Redesigning a minibinder against hemolysin-coregulated protein

A tryptophan lies in the middle of this site on bacterial hemolysin-coregulated protein, offering its backbone to one part of a 63-residue minibinder and its aromatic ring to another.

Target sequence: MAIYIKYTSPTVDGDVTTQGFDKQIEVNSFQWGVGRGVGSPTGSSGNREASSPSVSEITVTKMLDNASGGLLKEALSSGGKAKLVISFTRTDGNGAVVYLEVTLTDTMISGYSLSSGGDRPSESVSFNFTKIEVKFTPQKSDGTAGSPFPVTYDLGLQKLS

Starting binder sequence: GRYRVTLQFEAEDDDDDDDWVARIEFYDLDTGELIAFKTFDPDEPEAAAQEFTQLFLLVARRR

This is the structural model for those sequences.
């Protein structure tokens, strides 16, 4: 299993050479949550508690790679227009197959940290976004892909589709 | 409202490239307590993704 990120607008290339994921960014962990309660106060009316669902930022960890300089530059620029496609893959006899695809719209890096306590430095990167699409593709009993199940949430409109 | 559902994927600390832990956690946002969790078989990470996608739909729905 592997998790890859395609980072565009601007393009930030990593070191992945897997067929279909060339130059993508490989990550070692993914964390994301949704709930109802205190929403993000940044850039919004912060006293509107518990009236809408909250969608957390996405946090990933990765080892230092070719993408690290570009990610740091993006974190320092505060541009906030990137598009990310996060692909969760399994390996079958024919290569990598995507079973979960997370697409982030108008993405800003809201946190970046670098640490080293071992051989290769590790990085933690947090993403803030205005829209998220989660697309699950089930596996059929014969091992082939079934019909995708997409769910989209627009944070600005507070709209599920 | 008063809870959070978290999806987590994490590679194991060793160099085995196929060893991943997938976990869904439920938190009470008022107390900060972990209410429940489910850890998924490393051979079936798709089950975690499927379950979380359904939970995301339920939690994100306006009620």
């Amino acid at each position: 299993m592997a998790i890859y990120i395609k980072y565009t607008s601007p393009t930030v290339d990593g070191d992945v050479t897997t067929q279909g994921f060339d130059k993508q960014i490989e990550v070692n962990s993914f964390q994301w949550g949704v709930g109802r309660g205190v929403g993000s106060p940044t850039g919004s009316s912060g006293n509107r508690e518990a009236s809408s669902p909250s969608v957390s930022e996405i946090t990933v960890t990765k080892m230092l790679d070719n993408a690290s300089g570009g990610l740091l530059k993006e974190a320092l620029s505060s541009g906030g227009k990137a598009k990310l496609v996060i692909s969760f893959t399994r390996t079958d006899g024919n290569g990598a197959v995507v079973y979960l695809e997370v697409t982030l719209t108008d993405t800003m890096i809201s946190g970046y940290s670098l640490s080293s306590g071992g051989d290769r430095p590790s990085e933690s990167v947090s993403f803030n976004f205005t829209k998220i699409e989660v697309k699950f593709t089930p596996q059929k009993s014969d091992g082939t892909a079934g019909s995708p199940f997409p769910v989209t949430y627009d944070l600005g409109l507070q709209k599920l589709s | 409202g008063r809870y959070r559902v978290t999806l987590q994927f994490e590679a194991e600390d060793d160099d085995d490239d196929d060893d991943w832990v997938a976990r869904i956690e439920f938190y009470d946002l008022d107390t900060g307590e972990l209410i429940a969790f489910k850890t998924f078989d490393p051979d079936e990470p798709e089950a975690a993704a499927q379950e979380f996608t359904q939970l995301f739909l339920l939690v994100a729905r306006r009620r």

The tryptophan, W32, belongs to a target strand that pairs with the binder's first strand. Alongside, the binder's helix covers a largely hydrophobic target surface that includes V34, L100, V134 and F136. All structures and outcomes described here are computed predictions, and none comes from an experiment.

1. The first variant carries T6V/A11L/F56I, and predicted affinity is essentially unchanged. On the binder's strand, V6 rests against target Q31 and G33, while L11 keeps the backbone hydrogen bond to target N28. In the helix, I56 retains target W32, V34, V134 and V151 but no longer reaches Y153. Gains and losses may cancel, and the starting design stays.

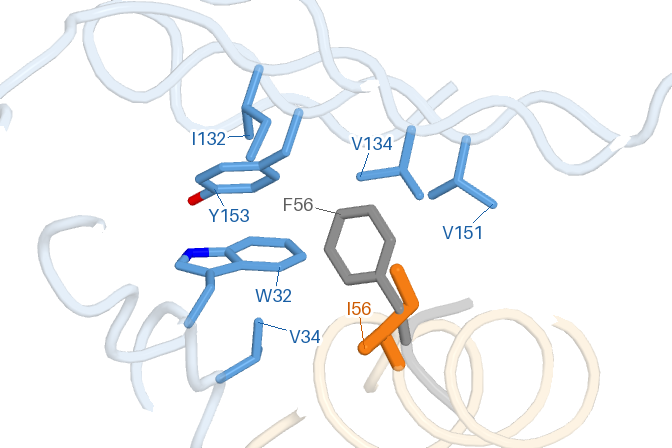
F56I near target W32, V34 and Y153, with the old side chain gray, the new one orange and target residues blue. In every panel, a dashed line is a polar contact in that particular model; the text counts only contacts that most of the models share.

2. With D18M/W20K/F56V, predicted affinity falls sharply, and no reliable bound structure emerges. Binder loop residues D18 and W20 originally hydrogen-bond to the backbone of target M1, and W20 also covers target I3 and N28. Removing aromatic rings from both loop and helix probably sacrifices too much packing.

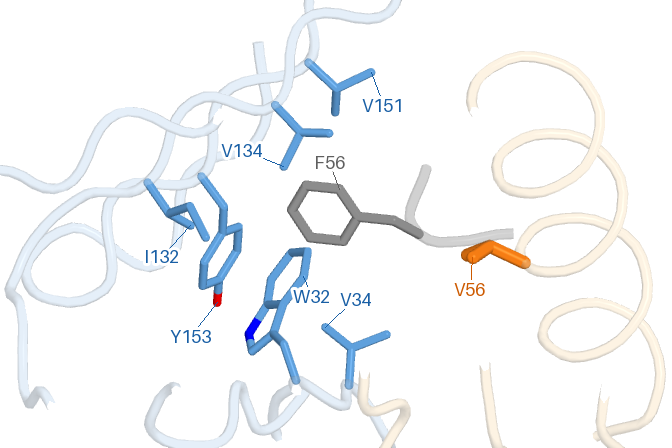
F56V overlaid on the earlier pose, among target W32, V34, V134 and V151.

3. V5F/Q50V/T53D is expected to reduce affinity greatly, leaving the binder's placement uncertain. Before mutation, binder V5 pairs with target V34, Q50 touches target F136, and T53 lies against target V134, F136 and F149. Burying a charged aspartate there could be costly, although its effect is not isolated.

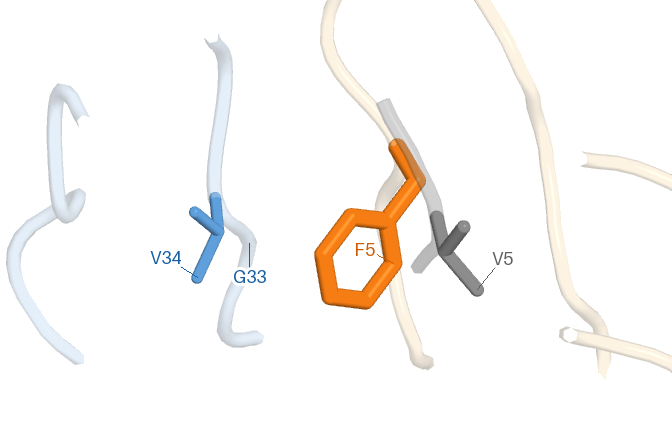
V5F beside target G33 and V34.

4. Predicted affinity is also much lower for G1Y/V5L/L7G, whose complex cannot be modelled confidently. Binder V5 and L7 normally pair with target V34 and W32, with L7 also touching target F30. Glycine removes a side chain and adds flexibility, which may loosen the strand.

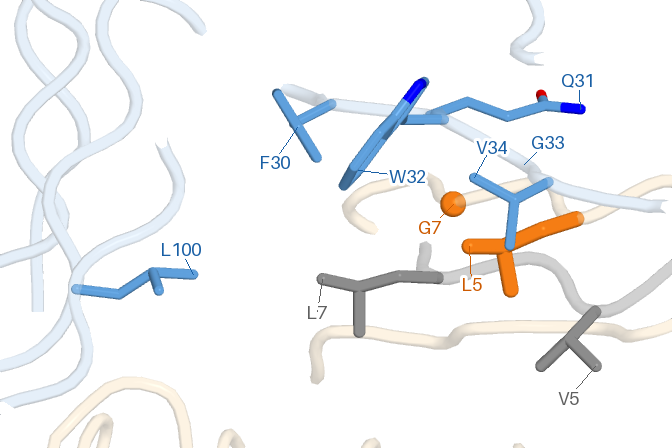
V5L/L7G overlaid on the earlier pose, opposite target F30, W32 and V34.

5. R2L/V5T/A49I lowers predicted affinity, and its contacts are uncertain. In the starting helix, the small A49 fits against target Y99, L100 and F136. A branched isoleucine might crowd that space, though the more polar threonine in the strand could also contribute.

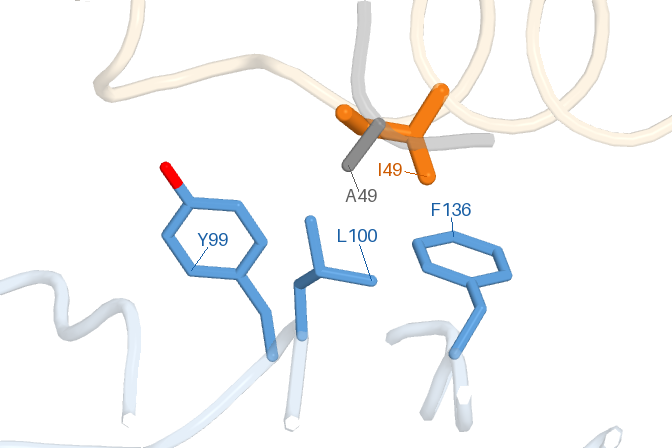
A49I with target Y99, L100 and F136.

6. For W20V/E46F/Q50V, predicted affinity drops steeply, with no dependable binding geometry. The mutations remove the loop tryptophan covering target M1 and I3, the helix glutamate that forms a salt bridge with target R90, and the glutamine against target F136. Their separate costs cannot be distinguished.

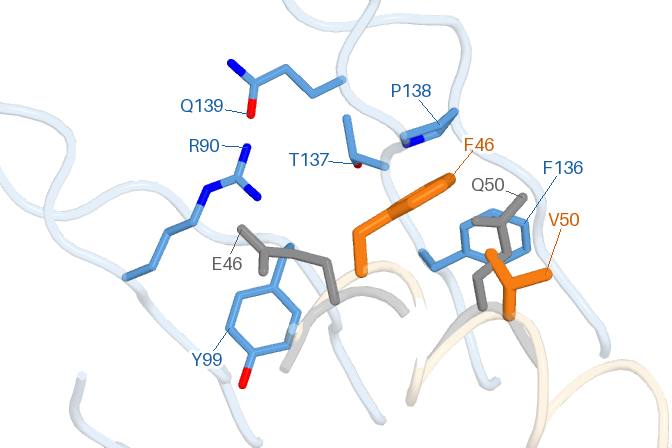
E46F/Q50V near target R90, Y99 and F136.

7. Y3L/D14L/V59L is expected to enhance affinity and becomes the best design so far. In a binder loop, D14 has no stable target contact, whereas L14 reaches target N28 and M63. Strand residue L3 and helix residue L59 preserve their backbone hydrogen bonds to target R36, and L59 still touches target V34 but loses G35. The added loop packing is a plausible source of the gain.

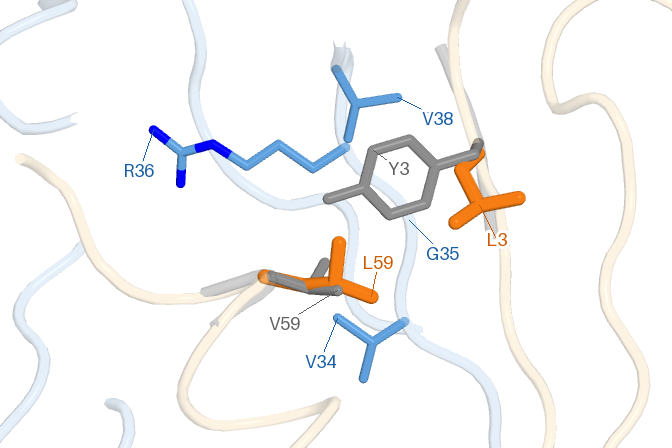
V59L/Y3L with target V34, G35 and R36.

8. Adding R4L/F52I/T53L to this new design makes predicted affinity far lower, and no convincing complex forms in the model. The replaced R4 touches target G35, F52 meets target W32, and T53 faces target V134, F136 and F149. The new residues are all hydrophobic, so altered shape at the neighboring helix positions may be the problem.

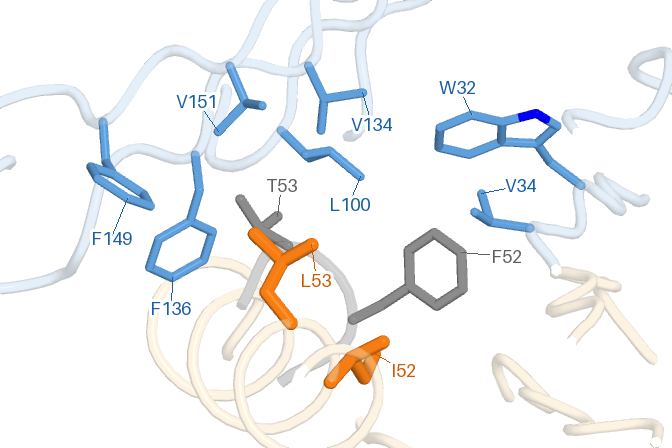
T53L/F52I overlaid on the earlier pose, near target W32, V134, F136 and F149.

9. Predicted affinity falls a long way with A11V/F56A/R61M, and the binding arrangement is unresolved. Binder A11 and R61 hydrogen-bond to target N28 and R36 through backbone atoms, which their replacements also have. Alanine, however, cannot fill the space F56 occupies among target W32, V34, V134 and V151, making a cavity a likely explanation.

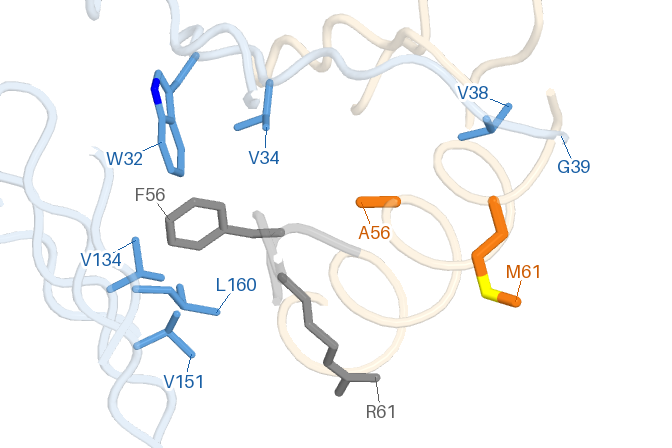
F56A/R61M overlaid on the earlier pose, with target W32, V34, V151 and L160.

10. With R2N/A11S/R63Q, predicted affinity rises, and all three mutations are carried forward. Binder N2 keeps the contact with target G37, and S11 keeps the backbone bond to target N28 while losing its packing there. The terminal Q63 only grazes the target, as arginine does, and binder L14 gains target E26. These small shifts do not clearly explain the improvement.

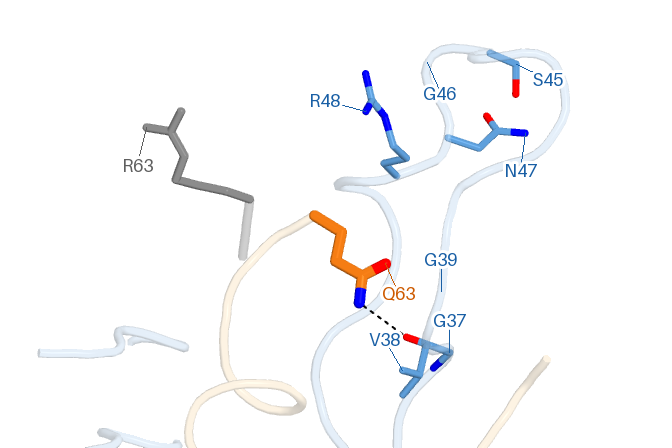
R63Q near target G37, V38, G39 and R48.

11. R4F/E46D/T53I leaves predicted affinity about level and is not kept. On the strand, F4 extends its contacts from target G35 to G33, V34 and S56. In the helix, I53 keeps threonine's partners, while the shorter D46 loses the salt bridge to target R90. Extra packing may offset that loss.

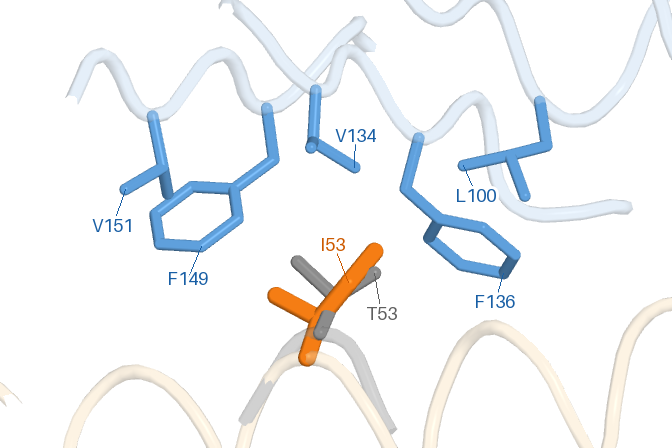
T53I among target V134, F136 and F149.

12. D17L/P45M/R61Y gives much lower predicted affinity. Binder loop residue L17 gains packing and a backbone bond with target M1, but M45 in the helix loses target Y99. Y61 trades a backbone bond to target R36 for contact with target L160, which binder L57 no longer touches. Tyrosine may displace the helix end, but the contacts establish no single cause.

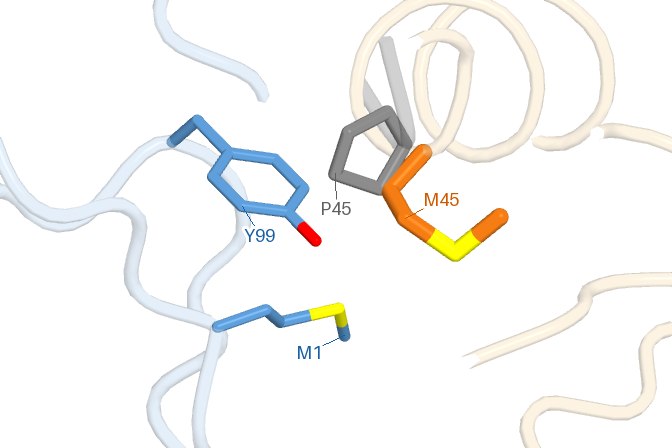
P45M beside target M1 and Y99.

13. Predicted affinity is lower with G1Y/D43E/Q63V. At the binder's first position, tyrosine loses glycine's backbone bond to target V38 and only brushes target R36. Binder position 43 still lacks stable contact, and V63 remains peripheral. Such marginal changes leave the decline largely unexplained.

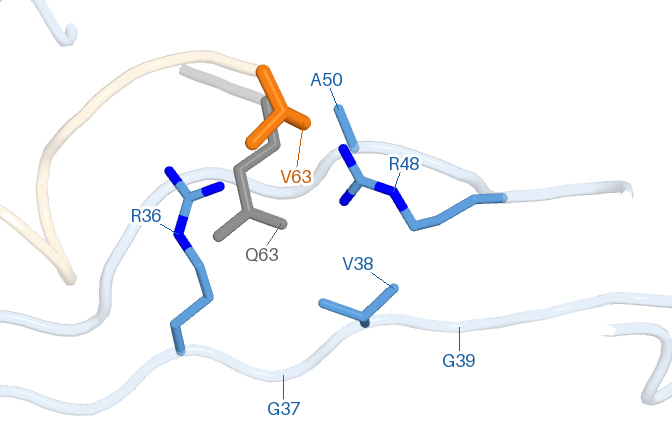
Q63V near target R36, R48 and A50.

14. G1S/L29A/P45L raises predicted affinity and becomes the best design so far. Binder S1 loses the bond to target V38, so that bond appears dispensable. Loop residue A29 gives up target R36, and L45 in the helix keeps target M1 but loses Y99. Lost contacts do not account for a gain, which might instead arise within the binder's own fold.

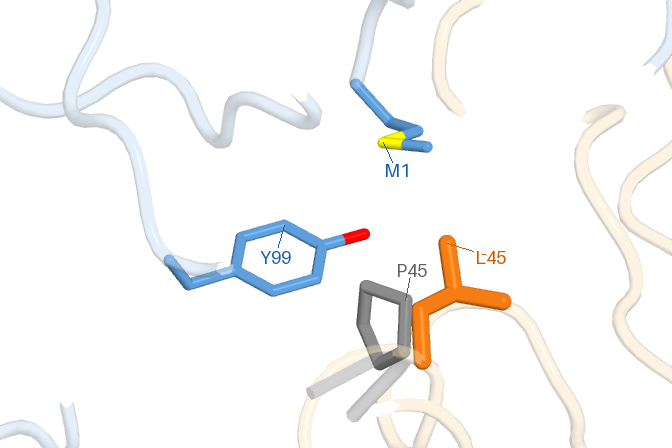
P45L beside target M1 and Y99.

15. For T6V/D30N/A60L, predicted affinity holds roughly steady, and the mutations are left behind. Binder V6 adds target Q31, N30 makes no stable contact, and L60 at the helix end adds target V34, P53 and Y153. Meanwhile, binder F56 loses target Y153 and R61 loses its bond to target R36, suggesting that contacts are mostly redistributed.

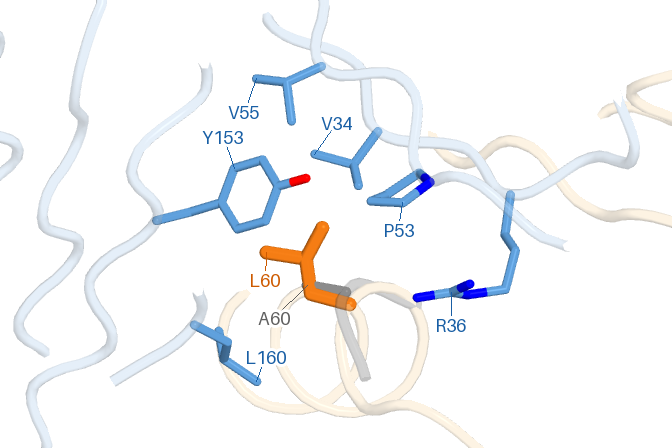
A60L among target V34, P53, Y153 and L160.

16. F9Y/E46W/A49W is expected to reduce affinity substantially. Strand residue Y9 adds packing against target F30, while W46 forfeits the salt bridge to target R90. W49 reaches target F30, W32 and F88, but binder T53 and F56 both lose target V134, and T53 also loses target F149. The large ring may wedge the helix away from its seat.

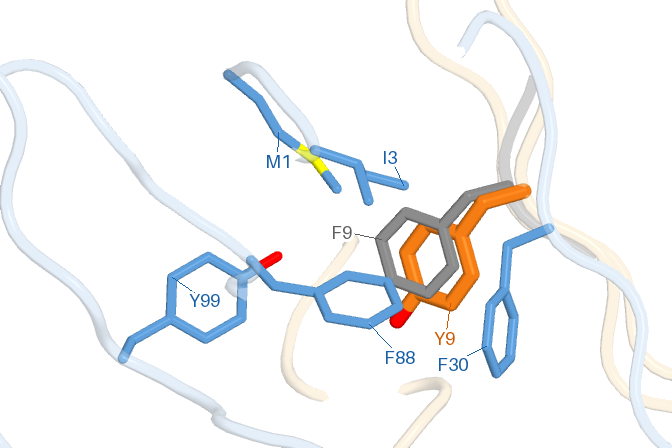
F9Y with target M1, I3, F30 and F88.

The best design overall is variant 14, which combines Y3L/D14L/V59L, R2N/A11S/R63Q and G1S/L29A/P45L. Its predicted affinity is far higher than that of the starting design, and its interface is modelled with confidence.

Final binder sequence: SNLRVTLQFESEDLDDDDDWVARIEFYDADTGELIAFKTFDPDELEAAAQEFTQLFLLLARRQ

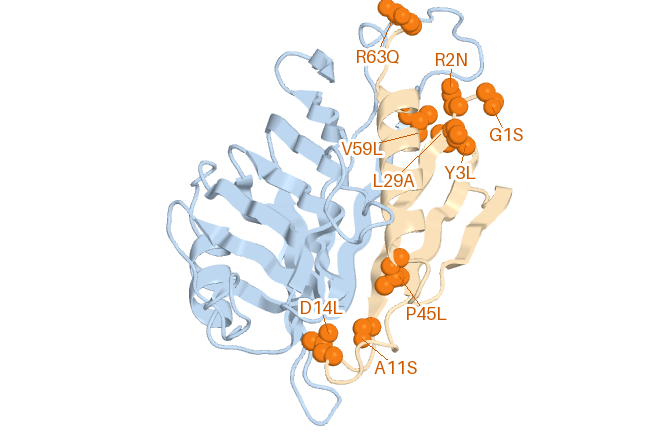
The final complex, with the target pale blue, the binder pale orange and side chains that differ from the start as orange spheres.

The predictions favor a binder whose strand positions 3, 5, 7, 9 and 11 pair with the target backbone from R36 to N28. The outer positions accept different side chains, while V5 and L7 stay hydrophobic in every improved design. Aromatic binder residues F9 and W20 cover target M1 and I3, and a leucine at loop position 14 extends the interface to target E26 and N28.

On the binder's helix, the favored pattern is a small A49, an aromatic F52 against target W32, threonine or isoleucine at 53, phenylalanine or isoleucine at 56, and leucines at 57 and 59. Binder E46 supplies a salt bridge, although its loss can apparently be offset.

The predictions argue against glycine in the paired strand, loss of W20, bulk at 49, charge at 53 and a small side chain at 56. Each of these cautions is an inference from mutations made in combination.